Client: The site on my target, the IIB component of an Anaerococcus cellobiose PTS family porter, mixes lysines and glutamates with a nonpolar patch of prolines, isoleucine and valine. How does an antibody Fv cover the greasy part while keeping nearby charges paired or solvated?

The target is: MKNVMLICNAGMSSSVMAKKTTKFLQEKGEDIQVDATTVASADKVFTSDKYDLILVSPQIRMKFDEFSKKAEKNNKKLAQVPFNAYAPIPSGVEAMAKIVLENI

The starting Fv is: VH: EVQLVQSGAEVKKPGASVKVSCKASGYTSDDAIVHWVRQAPGQGLEWIGYIITGYGTTTYARKFQGRVTMTADTSTSTVYMELSSLRSEDTAVYYCAREDEDLLSVLAYWGQGTLVTVSS VL: DVQVTQSPSSLSASVGDRVTITCRSSQSVRGIIGTNFLSWYLHKPGKAPQLLIYEASKRASGVPDRFSGSGSGTDFTLTISSLQPEDFATYYCQQYAVLPFTFGQGTKVEIK

The predicted pose of the binder on its target:
Amino acid sequence: MKNVMLICNAGMSSSVMAKKTTKFLQEKGEDIQVDATTVASADKVFTSDKYDLILVSPQIRMKFDEFSKKAEKNNKKLAQVPFNAYAPIPSGVEAMAKIVLENI
Amino acid sequence: EVQLVQSGAEVKKPGASVKVSCKASGYTSDDAIVHWVRQAPGQGLEWIGYIITGYGTTTYARKFQGRVTMTADTSTSTVYMELSSLRSEDTAVYYCAREDEDLLSVLAYWGQGTLVTVSS
Amino acid sequence: DVQVTQSPSSLSASVGDRVTITCRSSQSVRGIIGTNFLSWYLHKPGKAPQLLIYEASKRASGVPDRFSGSGSGTDFTLTISSLQPEDFATYYCQQYAVLPFTFGQGTKVEIK
């Protein structure tokens, strides 16, 4: 099982997005779990050995450079999720799944 | 087993508003995606929009923009759809439909429907 | 908007018949990973619609094996291999690839 953490802003639909993306990937035969957390918990994500990929939601895109430095320091893979991938509909979930598959 | 129970039939005059409720039972998820779909007499099914209940995020079909408002009350597991400026063409059975938690935009659970009649 | 057109609009059949309904979309409903975002519903008067098929070919939970879906891109088929008494209903295909989600006009399957 590979693990992905989506870091997002509080009060966004990130858990729905993470759940739908996980089920979509698993239905396609990929053993990948996507979870969601907030910026407030981000440091724990980068220092954990659980996550094979970390995603940055579009709402916190201004944090990407900061998170890139943390990812490099902790030998973590990082990718930015564009706005068009951040909706719990087929086009969004497919786009997020593609980003996961291309970066993991 | 998720059940969706909708409010009862309504008769309205043109220009009025209607608010239909959709209560979920046997399930307590705060992050449901609930769609509204209608069927006018002798017509097919027409998608109105959806709401993500835990966050209140809505998406409406362009045809209904400005006339429809969807809201959620997570404490009662109830979603509402309000349609304003009613016309005779809005006479239809209105369904709420909840997505399967595991499937993408697939309307797995449906309410029994609410007939809204708009008569002049 | 993506238009979805079903054929035929209605048909008459007997119990045990094979029934085939087609669905054509005005644009491809196949996504960037190759998923076909096309579903089929069964609808009886006075009842809620019932999901039969999603992703063009996958049966929903509890749907009998006699229902099958096929097709890709713009052309899709629902097949009922041996029609049962409970299958007389109106069938709708729905694209859910792009907003707004749109349904076909329906196919009414009537008892002969």
């Amino acid at each position: 099982m590979k693990n992905v953490m989506l870091i997002c802003n509080a009060g966004m639909s990130s858990s729905v997005m993470a759940k739908k993306t996980t089920k979509f990937l698993q239905e396609k035969g990929e053993d990948i779990q996507v979870d969601a957390t907030t910026v407030a918990s981000a440091d724990k994500v980068f220092t954990s050995d659980k996550y094979d990929l970390i995603l940055v939601s579009p709402q916190i895109r201004m944090k990407f450079d900061e998170f890139s430095k943390k990812a490099e320091k902790n030998n973590k893979k990082l990718a930015q999720v564009p706005f068009n991938a951040y909706a719990p509909i087929p086009s969004g979930v497919e786009a997020m799944a593609k980003i996961v598959l291309e970066n993991i | 087993e998720v059940q969706l129970v909708q409010s009862g039939a309504e008769v309205k005059k043109p220009g009025a508003s209607v608010k239909v409720s959709c209560k979920a039972s046997g399930y307590t998820s705060d992050d449901a995606i609930v769609h509204w779909v209608r069927q006018a007499p002798g017509q097919g099914l027409e998608w109105i929009g959806y709401i993500i209940t835990g966050y209140g995020t809505t998406t409406y079909a362009r045809k209904f923009q400005g006339r429809v408002t969807m809201t959620a009350d997570t404490s009662t597991s109830t979603v509402y759809m309000e349609l304003s400026s009613l016309r005779s063409e809005d006479t239809a059975v209105y369904y709420c439909a909840r997505e399967d938690e595991d499937l993408l935009s697939v309307l797995a659970y449906w309410g029994q429907g609410t007939l809204v009649t708009v008569s002049s | 908007d993506v238009q979805v057109t079903q054929s035929p609009s209605s048909l008459s059949a007997s119990v045990g018949d094979r029934v085939t309904i087609t669905c054509r979309s005005s644009q491809s409903v196949r996504g960037i990973i190759g998923t076909n975002f096309l579903s089929w519903y069964l609808h009886k008067p006075g009842k809620a619609p019932q999901l039969l098929i999603y992703e063009a070919s996958k049966r929903a939970s509890g749907v009998p094996d006699r229902f099958s879906g096929s097709g890709s891109g713009t052309d899709f088929t629902l097949t009922i291999s041996s029609l049962q008494p409970e299958d007389f209903a109106t069938y709708y295909c729905q694209q859910y690839a792009v907003l707004p989600f749109t349904f076909g006009q329906g196919t009414k399957v009537e008892i002969k």

Consultant: We can compare each variant with the reference, meaning the best design so far. Every structure and every effect on binding here comes from computation, not experiment. Numbering is sequential along each chain, with no antibody scheme. Binder residues are marked heavy or light, and all others belong to the target.

Client: Is histidine in place of light Tyr54 a gain-of-affinity substitution?

Consultant: No, predicted affinity is essentially unchanged. This framework tyrosine only grazes target Glu27, and histidine finds no lasting partner, so there seems to be little to lose.

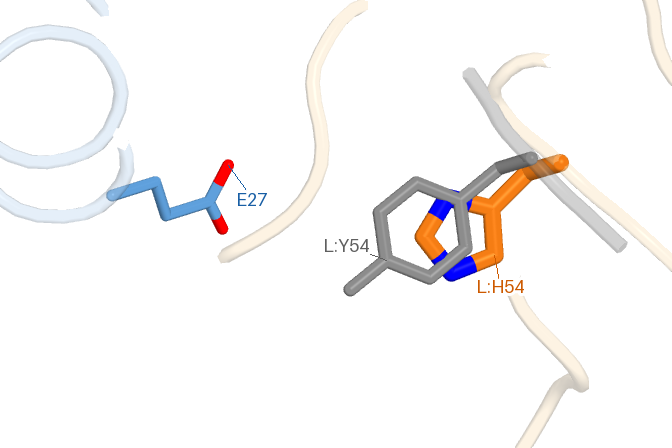
Histidine (orange) in place of light Tyr54 (gray), with target Glu27 (blue). In every panel, a dashed line is a polar contact in that particular model; a bond that most other predictions lack is treated as absent in the text.

Client: With tryptophan in place of heavy Tyr55, how does the binder compare with the reference?

Consultant: It is predicted to bind comparably. The CDR-H2 tyrosine lies against target Gly11, Met12 and Ser13. Tryptophan keeps Ser13 and reaches Tyr86, while heavy Leu104 picks up Phe24. One aromatic footprint apparently serves as well as the other.

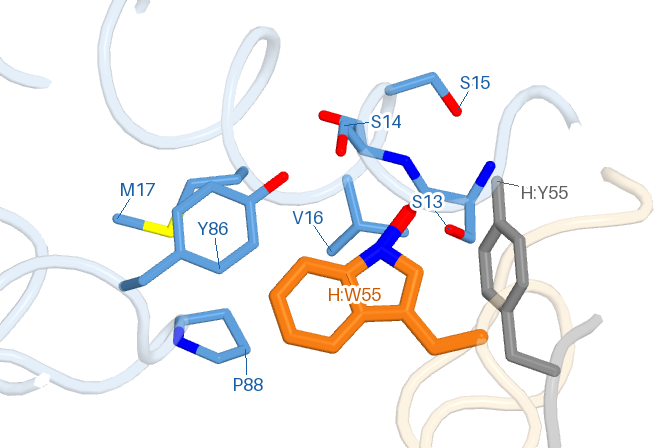
Tryptophan in place of heavy Tyr55, with target Ser13, Val16 and Tyr86.

Client: Is the variant with tyrosine in place of heavy Leu104 predicted to be an improvement?

Consultant: No, it comes out roughly equal. This CDR-H3 leucine covers target Ile89, Pro90 and Val93. Tyrosine lies against Lys23 and Phe24 instead, hydrogen bonding to their backbone and to Glu27. Hydrogen bonds also appear at the backbone of Pro88 and Ser91, but heavy Glu101 loses its salt bridge to Lys19 and heavy Asp100 its bond to Lys20. The gains and losses may cancel.

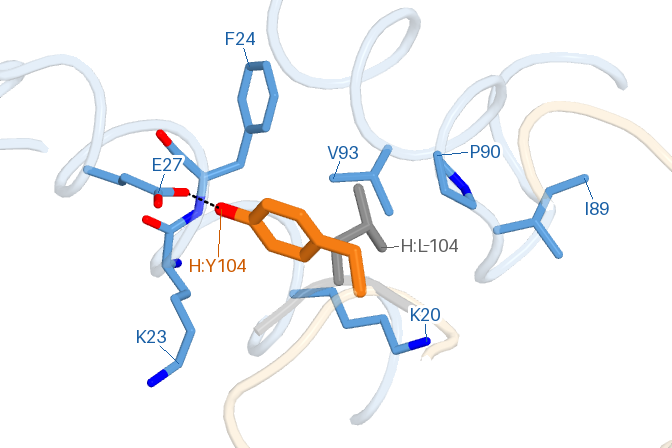
Tyrosine in place of heavy Leu104, with target Lys23, Phe24, Glu27 and Pro90.

Client: Would histidine in place of light Lys58 disrupt binding?

Consultant: No, modelled binding looks undisturbed. The CDR-L2 lysine forms a salt bridge with target Glu27, whereas the shorter, mostly neutral histidine makes no steady contact. That ion pair may be worth little because water competes for both charges.

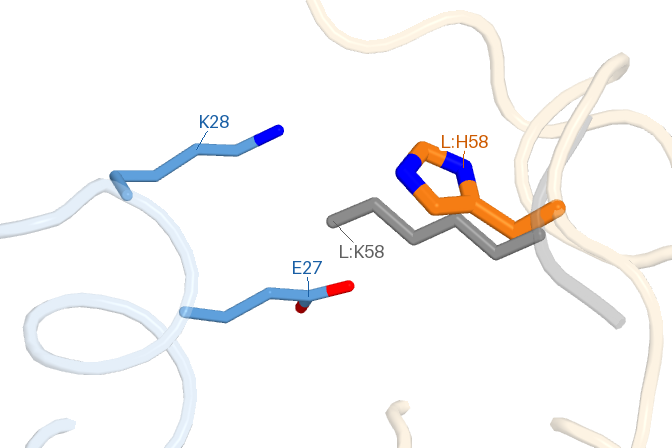
Histidine in place of light Lys58, with target Glu27 and Lys28.

Client: Does asparagine in place of light Ile32 raise affinity?

Consultant: No, computed affinity stays about level. This CDR-L1 position gives up its packing against target Glu94 and Lys98 but keeps its backbone hydrogen bond to Glu94. The main chain may matter more here than the side chain.

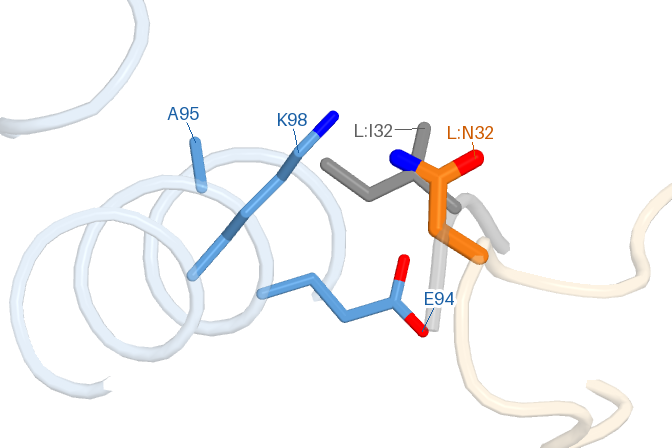
Asparagine in place of light Ile32, with target Glu94, Ala95 and Lys98.

Client: How does tryptophan in place of heavy Ile33 compare with the reference?

Consultant: It is predicted to bind worse. The CDR-H1 isoleucine nestles against target Val16 and Pro88, while tryptophan rests on Lys19 and Lys20. Its neighbours rearrange too: heavy Ile52 trades Pro88 for Val16, and heavy Tyr50 leaves Ile89. The large ring probably shifts the binder off that nonpolar loop, and a new salt bridge from heavy Asp31 to Lys19 does not make up for it.

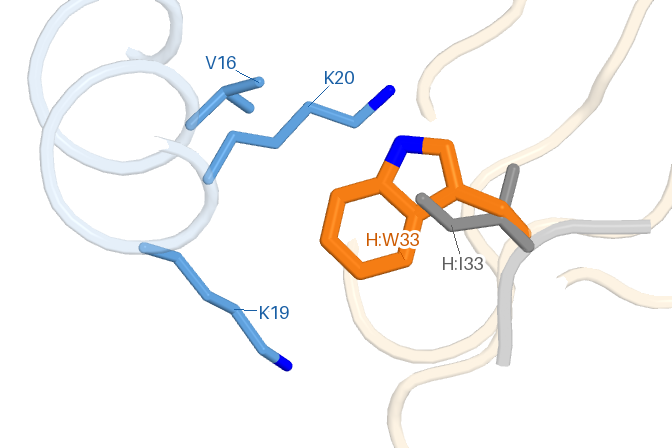
Tryptophan in place of heavy Ile33, the old binder overlaid on the new pose, with target Val16, Lys19 and Lys20.

Client: Is serine in place of heavy Thr57 expected to be an improvement?

Consultant: No, the two are roughly equal. This CDR-H2 threonine only brushes target Ser13, and serine has no stable contact. Heavy Leu104 slips off Ile89, but the missing methyl group appears to matter little.

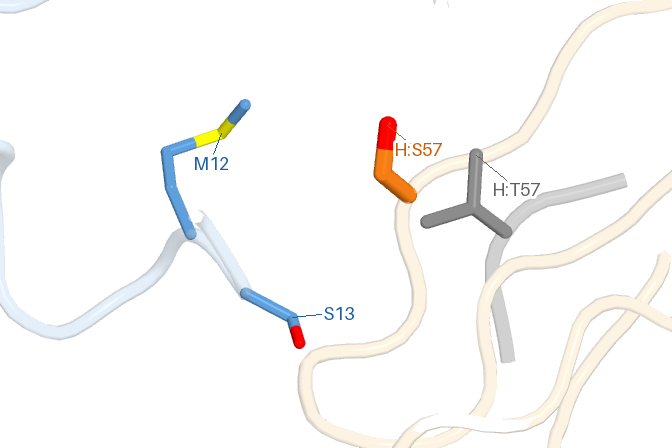
Serine in place of heavy Thr57, with target Met12 and Ser13.

Client: Would asparagine in place of heavy Asp31 disrupt binding?

Consultant: No, predicted binding holds. The CDR-H1 aspartate hydrogen bonds to target Ser15 and touches Val16. Asparagine keeps only Val16, suggesting that neither the charge nor that bond is essential. The starting design is still the reference.

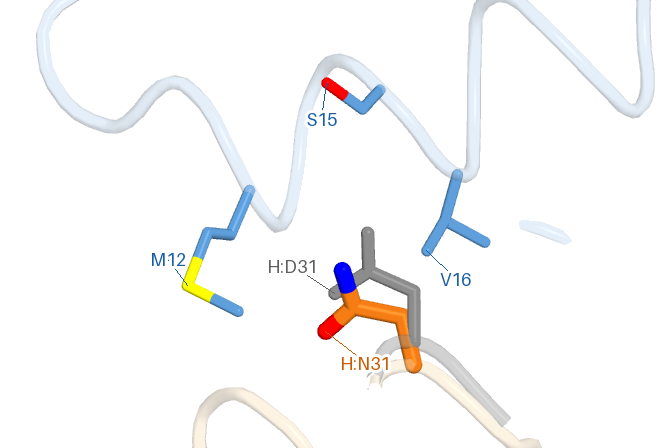
Asparagine in place of heavy Asp31, with target Met12, Ser15 and Val16.

Client: Is tyrosine in place of light Phe37 a gain-of-affinity substitution?

Consultant: Yes, predicted affinity improves. The CDR-L1 phenylalanine contacts target Phe24, Pro90 and Glu94. Tyrosine lets go of Phe24, keeps the others and adds a hydrogen bond to Glu94. A ring tipped with a hydroxyl plausibly suits a spot where proline adjoins a carboxylate. Light Ala97 also gains a main-chain hydrogen bond with Ser91, although contacts with Val16, Lys20 and Glu27 lapse elsewhere. This variant becomes the reference.

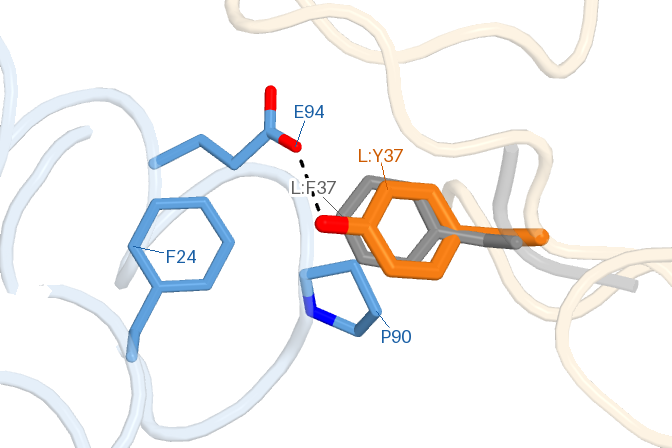
Tyrosine in place of light Phe37, with target Phe24, Pro90 and Glu94.

Client: With tyrosine in place of light Leu99, how does the binder compare with that reference?

Consultant: It is modelled as binding worse. Either side chain at this CDR-L3 position sits against target Ile89. Elsewhere, heavy Asp102 loses its salt bridge to Lys23, while hydrogen bonds form to Pro88 and Ser91. The contacts do not clearly explain the decline.

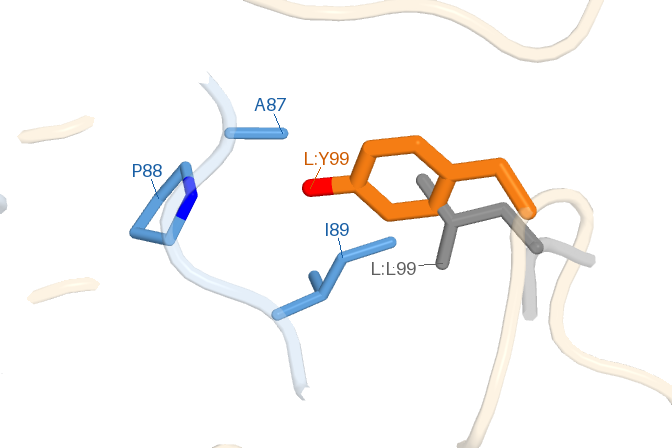
Tyrosine in place of light Leu99, with target Ala87, Pro88 and Ile89.

Client: Is leucine in place of heavy Thr57 predicted to improve on the reference?

Consultant: No, it is about even. In the current reference, the threonine hydrogen bonds to target Ser13. Leucine simply leans on that serine, and light Lys58 regains its salt bridge to Glu27. As with serine at this position, the choice of side chain seems to carry little weight.

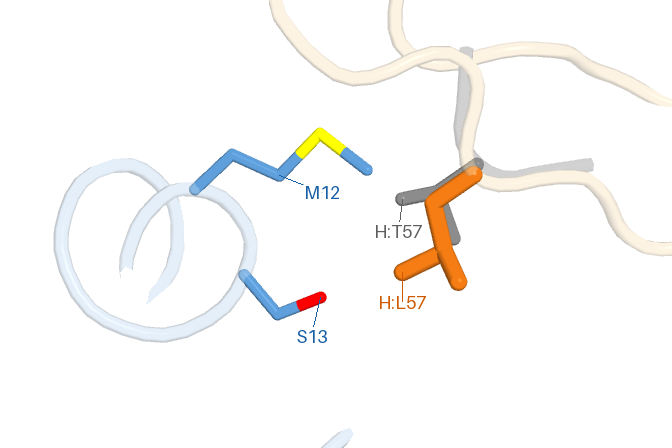
Leucine in place of heavy Thr57, with target Met12 and Ser13.

Client: Would leucine in place of light Ala97 disrupt binding?

Consultant: No, it enhances predicted binding. The CDR-L3 alanine meets target Ser91 only backbone to backbone. Leucine preserves that link, adds further backbone hydrogen bonding to Ser91, and fits against Pro90 and Ser91. CDR-L1 also closes in, with light Ile32 reaching Ala95 and light Ile33 reaching Glu94 and Lys98. The longer nonpolar side chain probably fills space that alanine leaves empty. This becomes the reference, with light Tyr37 retained.

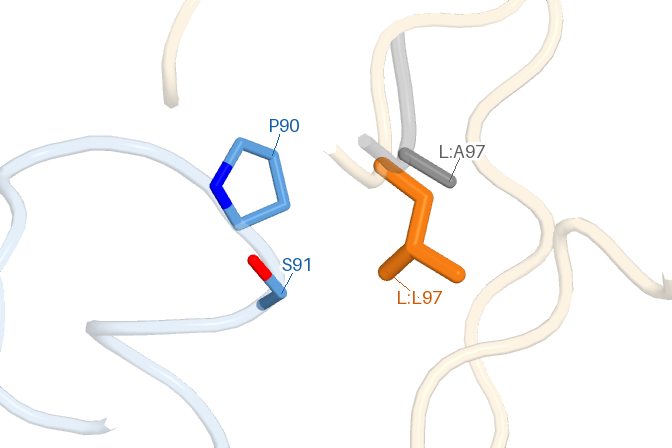
Leucine in place of light Ala97, with target Pro90 and Ser91.

Client: Does isoleucine in place of light Tyr37 raise affinity?

Consultant: No, it reduces computed affinity. Isoleucine still touches target Pro90 but loses both the packing and the hydrogen bond at Glu94. Light Ile33 also releases Glu94 and Lys98. Despite new heavy-chain contacts, the result suggests that the tyrosine's reach and hydroxyl help hold CDR-L1 against this helix.

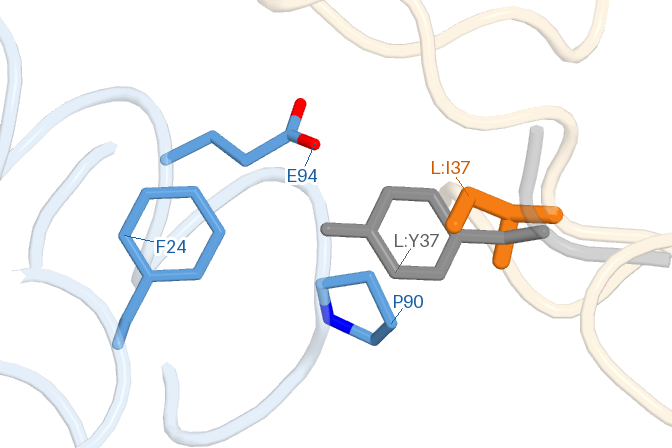
Isoleucine in place of light Tyr37, with target Phe24, Pro90 and Glu94.

Client: How does tyrosine in place of heavy Leu104 fare against the present reference?

Consultant: It is predicted to bind worse. Tyrosine again leaves target Pro90 and Val93 for Lys23, Phe24 and Glu27, where it packs and hydrogen bonds. This time light Ile32 loses Ala95, and light Ile33 loses its backbone bond to Glu94. A substitution that is neutral in the starting design may cost more here because it unsettles a better seated CDR-L1.

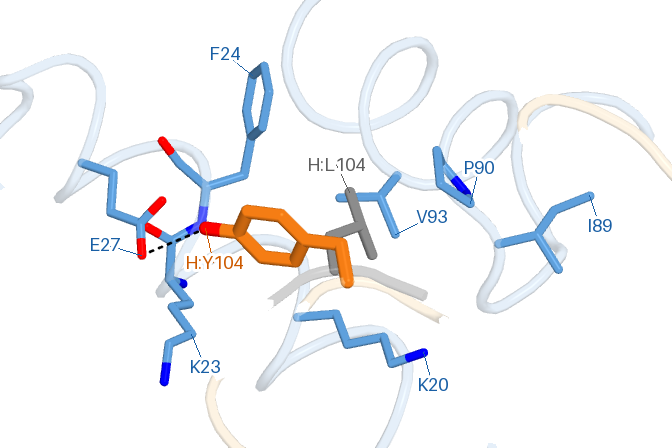
Tyrosine in place of heavy Leu104, with target Lys23, Phe24, Glu27, Pro90 and Val93.

Client: Is arginine in place of light Gly31 predicted to be an improvement?

Consultant: No, a step backward. The CDR-L1 glycine hardly reaches target Glu94, whereas arginine lies along it and forms a salt bridge. However, light Ile32 loses its backbone bond and packing with the same glutamate, and heavy Asp102 parts from Lys23. The new ion pair seems to displace more useful contacts, and the loop may also need glycine's flexibility.

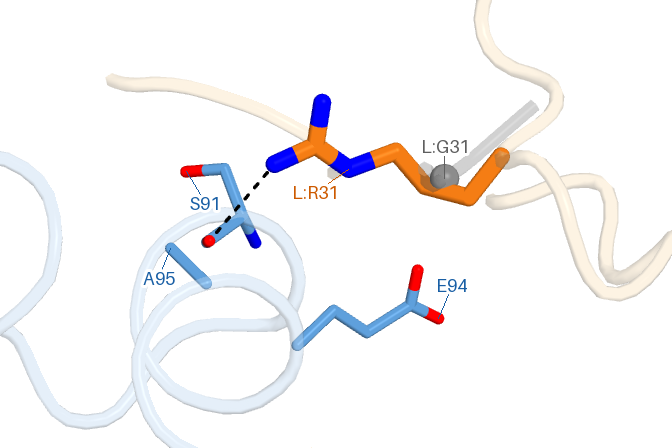
Arginine in place of light Gly31, with target Ser91, Glu94 and Ala95.

Client: Would tryptophan in place of heavy Asp102 disrupt binding?

Consultant: No, binding is expected to stay much the same. The CDR-H3 aspartate's salt bridge to target Lys23 gives way to a ring resting on that lysine, and heavy Asp31 pairs with Lys19. Lysine has a hydrocarbon stem as well as a charged tip, which may let it accept either partner.

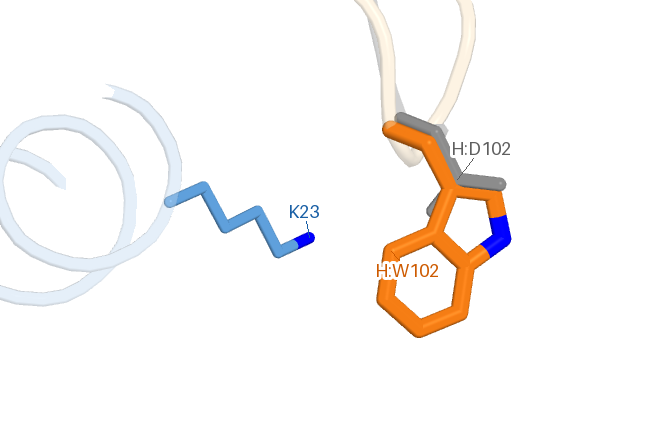
Tryptophan in place of heavy Asp102, with target Lys23.

Client: Is threonine in place of heavy Tyr50 a gain-of-affinity substitution?

Consultant: No, predicted affinity is about the same. The CDR-H2 ring touches target Pro88, while threonine makes no lasting contact, and heavy Leu104 picks up Lys20. The ring appears dispensable, perhaps because other residues also cover that proline.

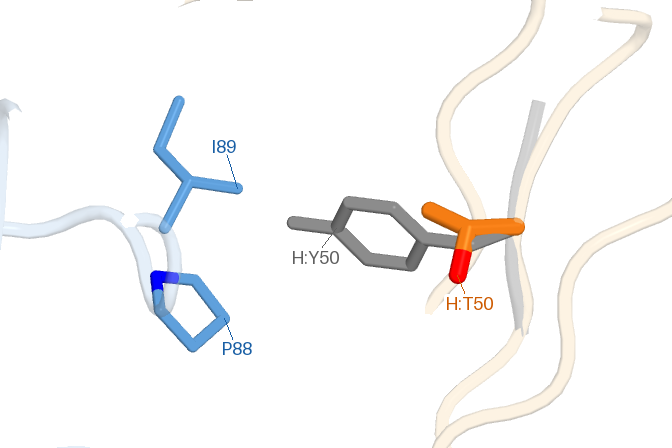
Threonine in place of heavy Tyr50, with target Pro88 and Ile89.

Client: With threonine in place of heavy Ser105, how does the binder compare?

Consultant: It binds comparably in the model. The CDR-H3 serine touches target Pro90 and hydrogen bonds to the backbone of Pro88. Threonine keeps only the Pro90 contact, so that bond probably contributes little.

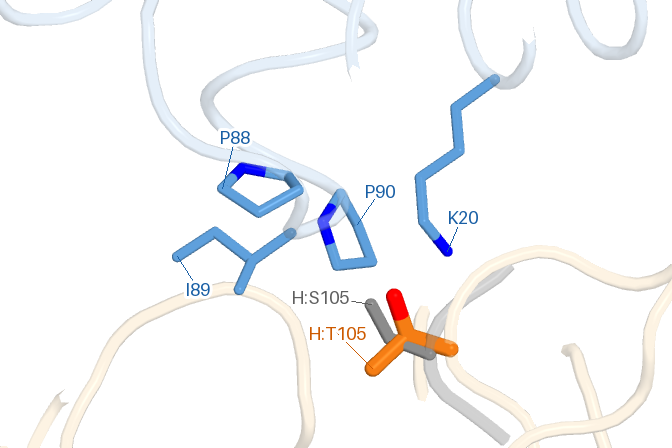
Threonine in place of heavy Ser105, with target Pro88 and Pro90.

Client: Which design ranks highest overall?

Consultant: The one with tyrosine in place of light Phe37 and leucine in place of light Ala97. It is predicted to bind far better than the starting Fv, and its interface is modelled with confidence.

Its sequence is: VH: EVQLVQSGAEVKKPGASVKVSCKASGYTSDDAIVHWVRQAPGQGLEWIGYIITGYGTTTYARKFQGRVTMTADTSTSTVYMELSSLRSEDTAVYYCAREDEDLLSVLAYWGQGTLVTVSS VL: DVQVTQSPSSLSASVGDRVTITCRSSQSVRGIIGTNYLSWYLHKPGKAPQLLIYEASKRASGVPDRFSGSGSGTDFTLTISSLQPEDFATYYCQQYLVLPFTFGQGTKVEIK

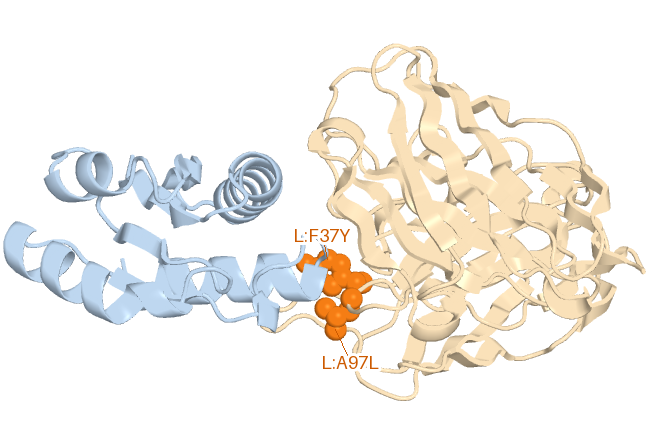
The final complex, with the target pale blue, the binder pale orange, and light Tyr37 and light Leu97 as orange spheres.

Client: What does this target want from a binder?

Consultant: The predictions favor nonpolar cover on the target stretch from Pro88 to Val93, together with hydrogen bonds to Ser91 and Glu94. That means tyrosine at light 37, spanning Pro90 and Glu94, and leucine at light 97, against Pro90 and Ser91. The backbone of light Ile32 and light Ile33 should stay within reach of Glu94, with glycine preferred to arginine at light 31.

They also favor aliphatic side chains at heavy 33, heavy 104 and light 99. Heavy 31, 50, 55, 57, 102 and 105 and light 32, 54 and 58 tolerate the substitutions examined. What they advise against is a bulky aromatic at those aliphatic positions, or a new salt bridge or hydrogen bond that comes at the expense of the CDR-L1 backbone's hold on Glu94.